Side-chain replacements in a minibinder against a Halobacteriales phage repressor

The target is a phage repressor protein from Halobacteriales, possibly a single domain of it.

Target sequence: MTNADNMILEFFEENLLALPPSVVSYHLDFSRTHIRNRMRKLESEGLLNKVHEQRGYYEITQKGLDYLAGELKAEDLEFDD

Starting binder: SSDAAILFDLMYKLIKGKISSEEFSREFFRIFGDVYEEVKRESGGKMAKDEIFDEVVERYIKEDPEALEEMLASN

Folding the sequences together gives this model.
């Protein structure tokens, strides 16, 4: 988990919408390319779900909400370090 | 711009389930299809469809960021 990953998940918790990387990057201090890469990683870990393959909308999952609530440990996730 | 507001309204309706994915695609490509194909052509065919779509969205965010904020605020 990076600082960007936590900020992405918090953004989705506040907005509970299926959103693409451009909308997320507009609100966060990270490039769209960086945001896209992290959103794909969060989806691979089950913290985001990709709603539409050809439009790239993501939404937060229950696992993502559980992570933000402190109910998951970082050791239960597979991220590059 | 009015095009940015149209795009974000379509996106909001899709996200809220007020229109189907098929209805969204029909209206999106009717209105923004030329822009989508321009982005695709400029990429030399190297961008995935979701990346092409997101580039179109980004262009309209940059053109009219207040229209985006209005869409998000209605949530």
């Amino acid at each position: 988990m990076t600082n960007a990953d936590n900020m992405i998940l918090e953004f989705f918790e506040e907005n509970l919408l299926a959103l693409p990387p451009s909308v997320v990057s507009y609100h966060l201090d990270f490039s769209r390319t960086h945001i896209r890469n992290r959103m794909r990683k969060l989806e691979s870990e089950g913290l985001l779900n990709k709603v539409h393959e050809q439009r790239g909308y993501y939404e937060i999952t229950q696992k993502g909400l559980d992570y933000l609530a402190g109910e998951l440990k970082a050791e239960d996730l597979e991220f590059d370090d | 711009s009015s095009d940015a507001a149209i795009l974000f309204d379509l996106m909001y309706k899709l996200i809220k389930g007020k229109i189907s994915s098929e209805e969204f695609s029909r209206e999106f490509f009717r209105i923004f299809g030329d822009v989508y194909e321009e982005v695709k052509r400029e990429s030399g065919g190297k961008m995935a469809k979701d990346e092409i779509f997101d580039e179109v969205v980004e262009r309209y965010i940059k053109e009219d960021p207040e229209a985006l904020e209005e869409m998000l605020a209605s949530n």

All structures and binding outcomes here are computer predictions rather than measurements.

The first variant is K16→N + S25→Q + D54→E. Binder K16 grazes target L17, and S25 hydrogen-bonds to target R55. Binder D54 lies against the target's P21 and S22, hydrogen-bonds to S22 and forms a salt bridge with R32. Predicted binding after these replacements is far weaker, and no reliable complex emerges. Glutamate keeps the charge but may overshoot aspartate's closely placed partners, although any of the three replacements could be responsible.

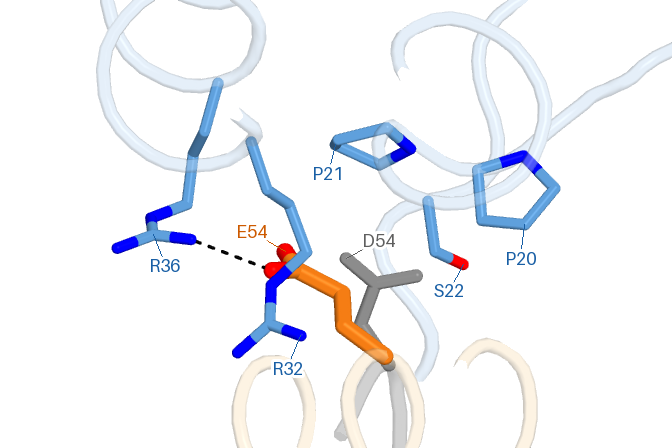
D54→E beside target P21, S22, R32 and R36, with the old side chain gray, the new one orange and target residues blue. These views use one predicted model apiece and draw its polar contacts as dashes; the text counts only contacts that most of the models share.

Also made from the starting design, K16→L + E51→Q + D54→M alters K16 and D54 along with binder E51, which rests on target R36 and pairs with R40. This variant is predicted to engage the target far less strongly, with no dependable placement. Removing two carboxylates that face arginines is a plausible cause.

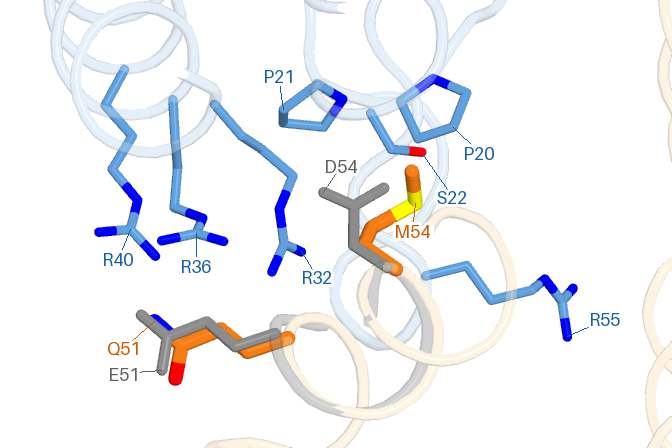
D54→M and E51→Q, overlaid on the earlier pose, near target S22, R32, R36 and R40.

I31→V shortens a residue in the binder's second helix that makes no lasting target contact. With it, the binder appears in the model to bind about as tightly. Valine also stays clear of the target, so the lost methyl group probably matters little. The starting design is kept.

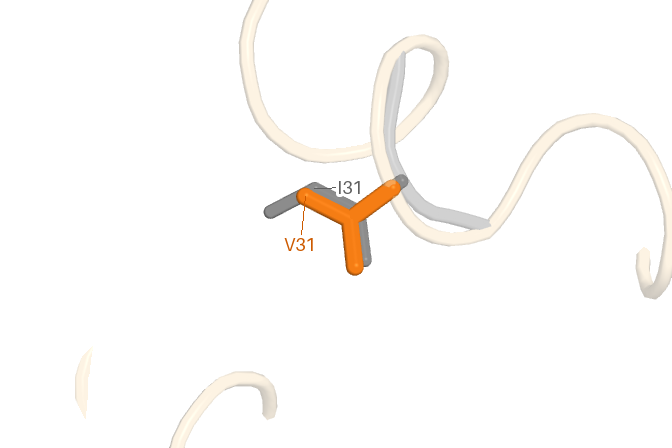
I31→V, with no target residue near enough to draw.

In K16→Y + F53→Y + P65→I, the K16 replacement is joined by changes to binder F53, which lies against target R55 and Y57, and binder P65, which rests on target Y26. Predicted binding falls sharply, and the model finds no convincing complex. An added hydroxyl at 53 or a branched side chain at 65 might disturb the packing, but the three effects cannot be separated.

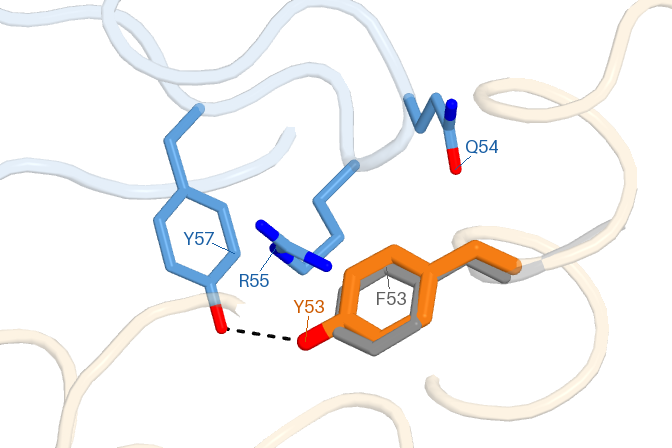
F53→Y beside target Q54, R55 and Y57.

P65→L + L72→F enlarges two residues in the binder's fourth helix: P65, against target Y26, and L72, which brushes target L17, L19, V23 and H27. Built from the starting design, this variant is predicted to be much the weaker binder, and its position is unresolved. This largely nonpolar patch may have little room for extra bulk.

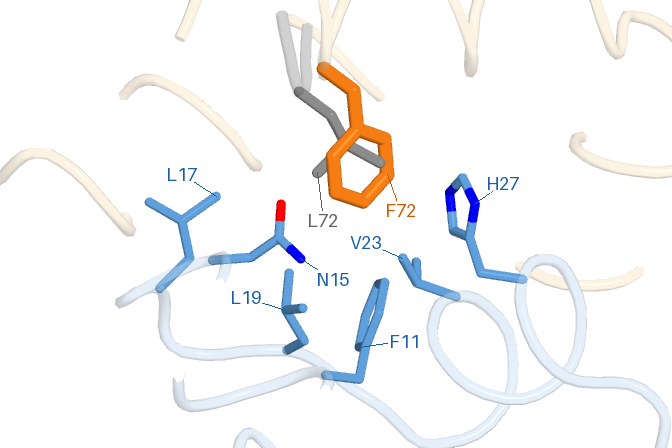
L72→F among target L17, L19, V23 and H27.

L14→P + E55→Q + E69→D alters three contacts: binder L14 against target Y57, binder E55 paired with target R32, and binder E69 hydrogen-bonded to target H27. Computed binding afterward is about the same, and the starting design stays. All three new residues touch the target only lightly, and binder S21 and S25 lose hydrogen bonds. Gains elsewhere may compensate, including a salt bridge from binder E51 to target R32 and a hydrogen bond from the backbone of binder M11 to target Y57.

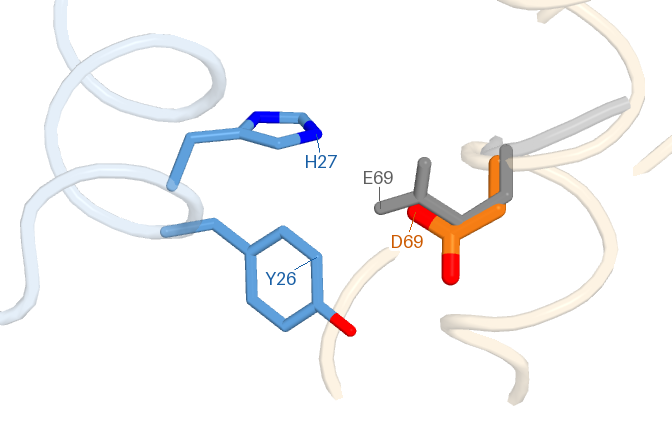
E69→D beside target Y26 and H27.

F24→P replaces an aromatic ring in the binder's second helix that lies against target R55. The variant is predicted to engage the target more strongly than the starting design, and becomes the best design so far. Proline hardly reaches R55, and binder S21 loses its hydrogen bonds to target H52 and R55, so the contacts do not explain the gain.

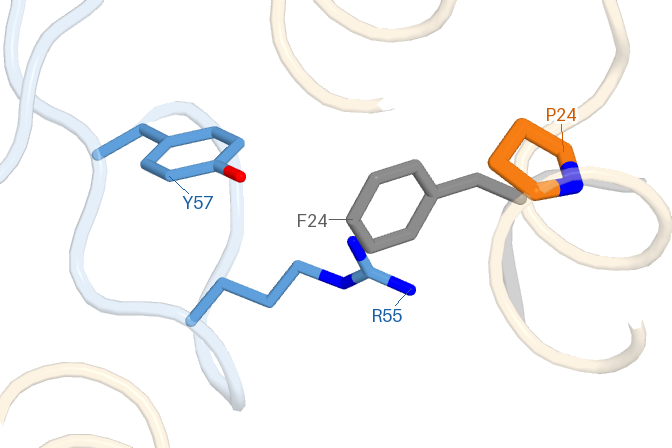
F24→P near target R55 and Y57.

F28→Q changes a residue of the same helix that only skims target R55. With it, the binder appears in the model to bind far less tightly than the P24 design. Glutamine makes no persistent target contact. So small a loss at the interface suggests that phenylalanine matters indirectly, perhaps by supporting the binder's fold.

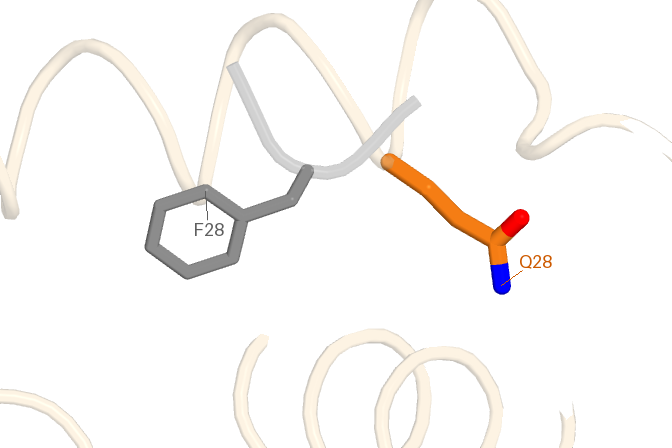
F28→Q, with the old binder overlaid on the new pose and no target residue near enough to draw.

D3→E + L14→E changes the binder's first helix. D3 has no regular target contact, while L14 in the P24 design lies against target H52, R55 and Y57. Predicted binding goes up, and both replacements join P24 in the best design so far. E14 still rests on R55 and Y57, adding a salt bridge to the arginine and a hydrogen bond to the tyrosine. Since E3 remains away from the target, these bonds are the likelier explanation, though neither replacement is tested alone.

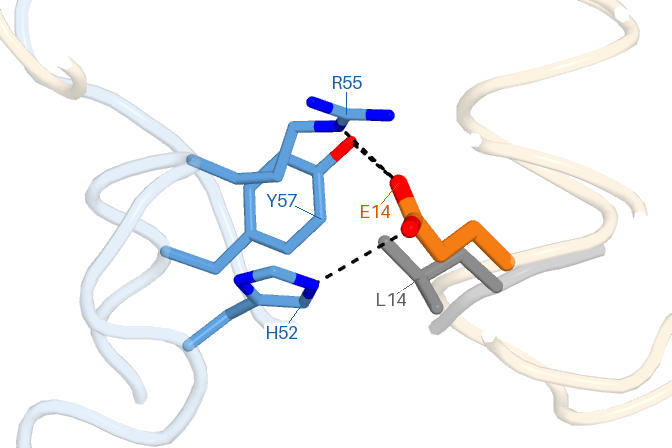
L14→E beside target H52, R55 and Y57.

I15→L + D50→E makes two conservative changes. Binder I15 nestles against target L17, A18 and Y57; binder D50 pairs with target R40 and K50 and shares a backbone hydrogen bond with Q54. Relative to the best design so far, this variant is predicted to be a much weaker binder, with no trustworthy pose. Charge and hydrophobicity are preserved, which points to side-chain shape or reach at one or both sites.

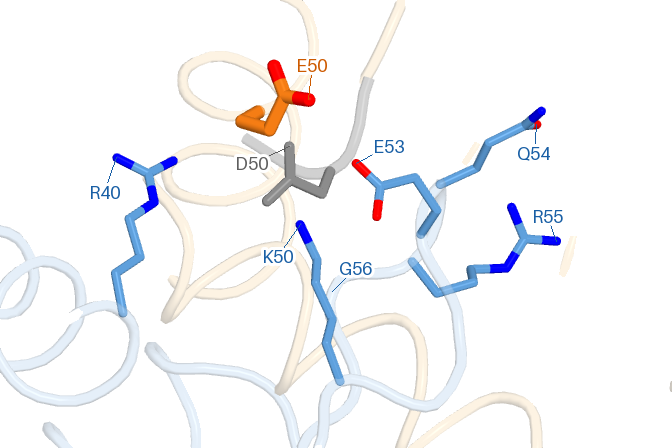
D50→E, overlaid on the earlier pose, near target R40, K50, E53 and Q54.

S25→N lengthens a binder residue that, beside P24, makes only glancing contact with target R55. Binding after this replacement is predicted to be far weaker. No credible complex forms to show why. Asparagine can hydrogen-bond to arginine, so the difficulty may lie in the local helix rather than in the pairing itself.

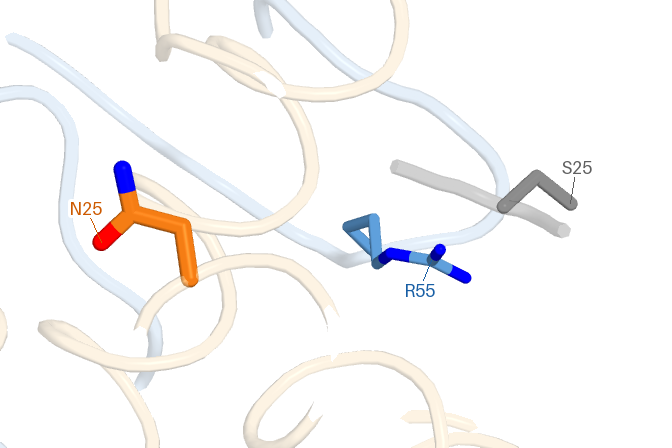
S25→N, overlaid on the earlier pose, beside target R55.

E14→Y replaces the binder glutamate that pairs with target R55 and hydrogen-bonds to Y57. The variant is predicted to engage the target less strongly than the best design so far, which keeps E14. Tyrosine lies against target H52 and Y57 but makes neither bond, and new contacts from binder S25 and D50 to R55 evidently fall short of compensating. This supports a benefit from negative charge at 14.

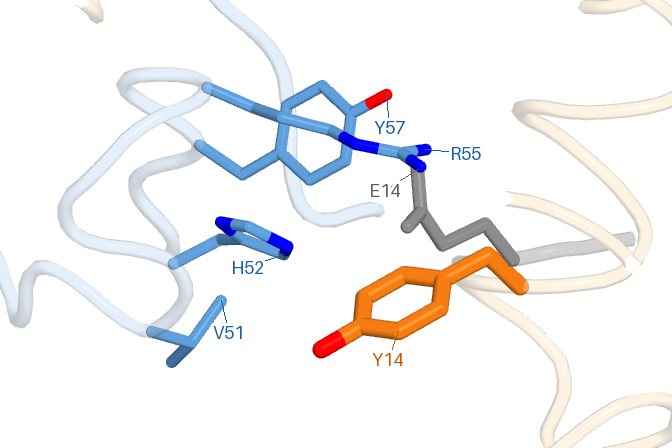
E14→Y beside target H52, R55 and Y57.

P24→F + S25→N + E58→R restores the original ring at 24 and changes two other binder residues. P24 now has no consistent target contact, S25 grazes target R55, and E58 forms a salt bridge with target R32. With these replacements, the binder appears in the model to bind more tightly, and all three are carried forward. F24 rests on R55, N25 hydrogen-bonds to it, and binder S21 regains its bond to target H52. R58 lies against target S22 and R32 despite the like charge of R32, while binder D50 loses its bridge to target R40. No single replacement can be credited, but the contrast with S25→N alone suggests that asparagine depends on its surroundings, perhaps on having phenylalanine rather than proline next door.

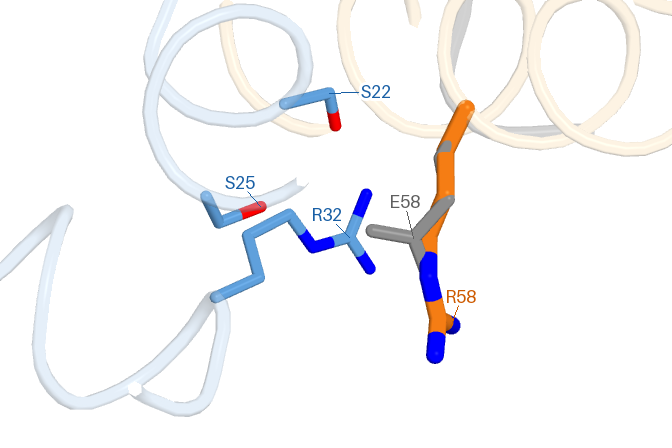
E58→R beside target S22, S25 and R32.

In I15→K + D50→E + R58→E, binder I15 starts against target A18 and Y57, D50 against target K50 and Q54, and R58 against target S22 and R32. Predicted binding goes down, so the best design so far is unchanged. E58 recovers the salt bridge to R32, and K15 finds one with target E59, but both K15 and binder E14 lose their packing on target Y57. E50 keeps the links to K50 and Q54 while approaching the negative charge of target E53. Poorer packing and this repulsion may outweigh the added ion pairs.

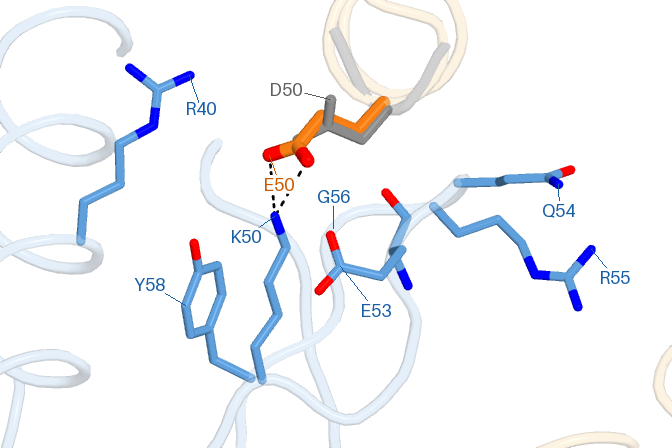
D50→E near target R40, K50, E53 and Q54.

N25→Q adds a methylene to the binder amide that hydrogen-bonds to target R55. Built from the best design so far, the variant is predicted to be neither appreciably stronger nor weaker, and N25 is retained. Glutamine only brushes R55, but binder S21 gains a hydrogen bond to that arginine, possibly making up the difference.

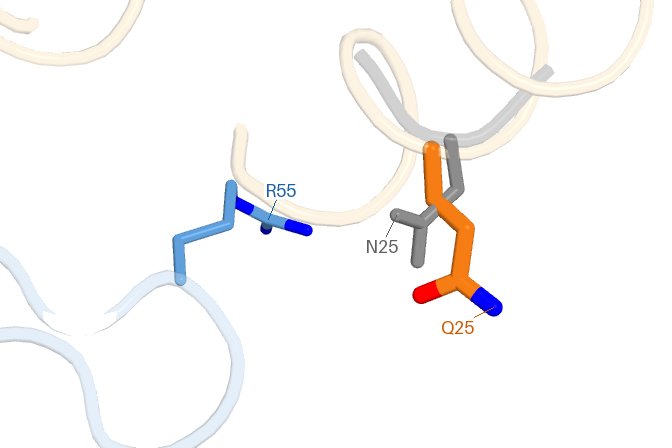
N25→Q beside target R55.

K16→M + D54→R changes binder K16, still grazing target L17, and binder D54, which now hydrogen-bonds to target S22 and pairs with both R32 and R36. Predicted binding afterward is far weaker, with no reliable pose. A long positive side chain probably suits this arginine-rich site poorly. Every replacement of D54 comes with one of K16, however, so the aspartate's importance is inferred mainly from its contacts.

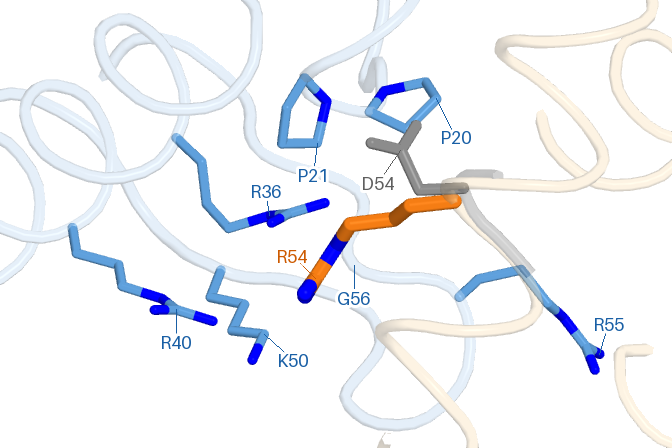
D54→R, overlaid on the earlier pose, near target P21, R36, R40 and K50.

The best design overall carries D3→E + L14→E + S25→N + E58→R, with position 24 back at phenylalanine. Its interface is modelled with confidence, and it is predicted to bind far more strongly than the starting design.

Final binder: SSEAAILFDLMYKEIKGKISSEEFNREFFRIFGDVYEEVKRESGGKMAKDEIFDEVVRRYIKEDPEALEEMLASN

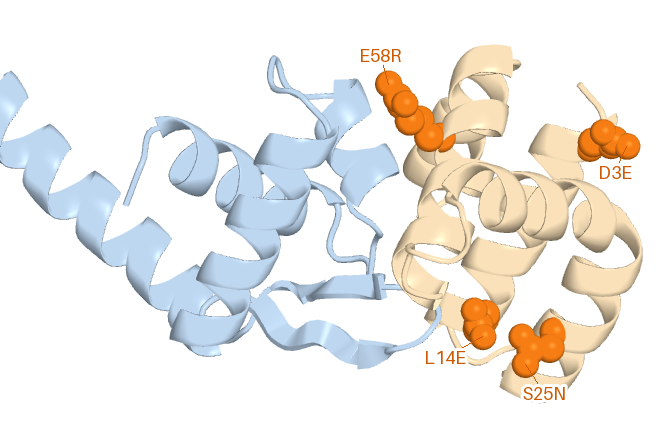
The final complex, with the target pale blue, the binder pale orange and side chains that differ from the start as orange spheres.

For this target, the predictions favor a binder whose third helix presents carboxylates to the basic residues: D54 to target S22, R32 and R36, E51 to target R40, and D50 to target K50. Aspartate is the safer choice at 50 and 54, although its replacements are never tested alone. Charge matching is not absolute, since the best design holds an arginine at 58 beside target R32.

Around target H52, R55 and Y57, the predictions favor glutamate at binder position 14, with I15 and F53 supplying nonpolar packing. Either asparagine or glutamine serves at 25 alongside F24 and R58. The target's V23 and Y26 are covered by binder I61, P65 and L68, with L72 nearby on target L19. The changes to avoid are tyrosine in place of E14, asparagine at 25 in the P24 design, glutamine in place of F28 and, more tentatively, extra bulk at 53, 65 and 72 or replacement of I15 or K16.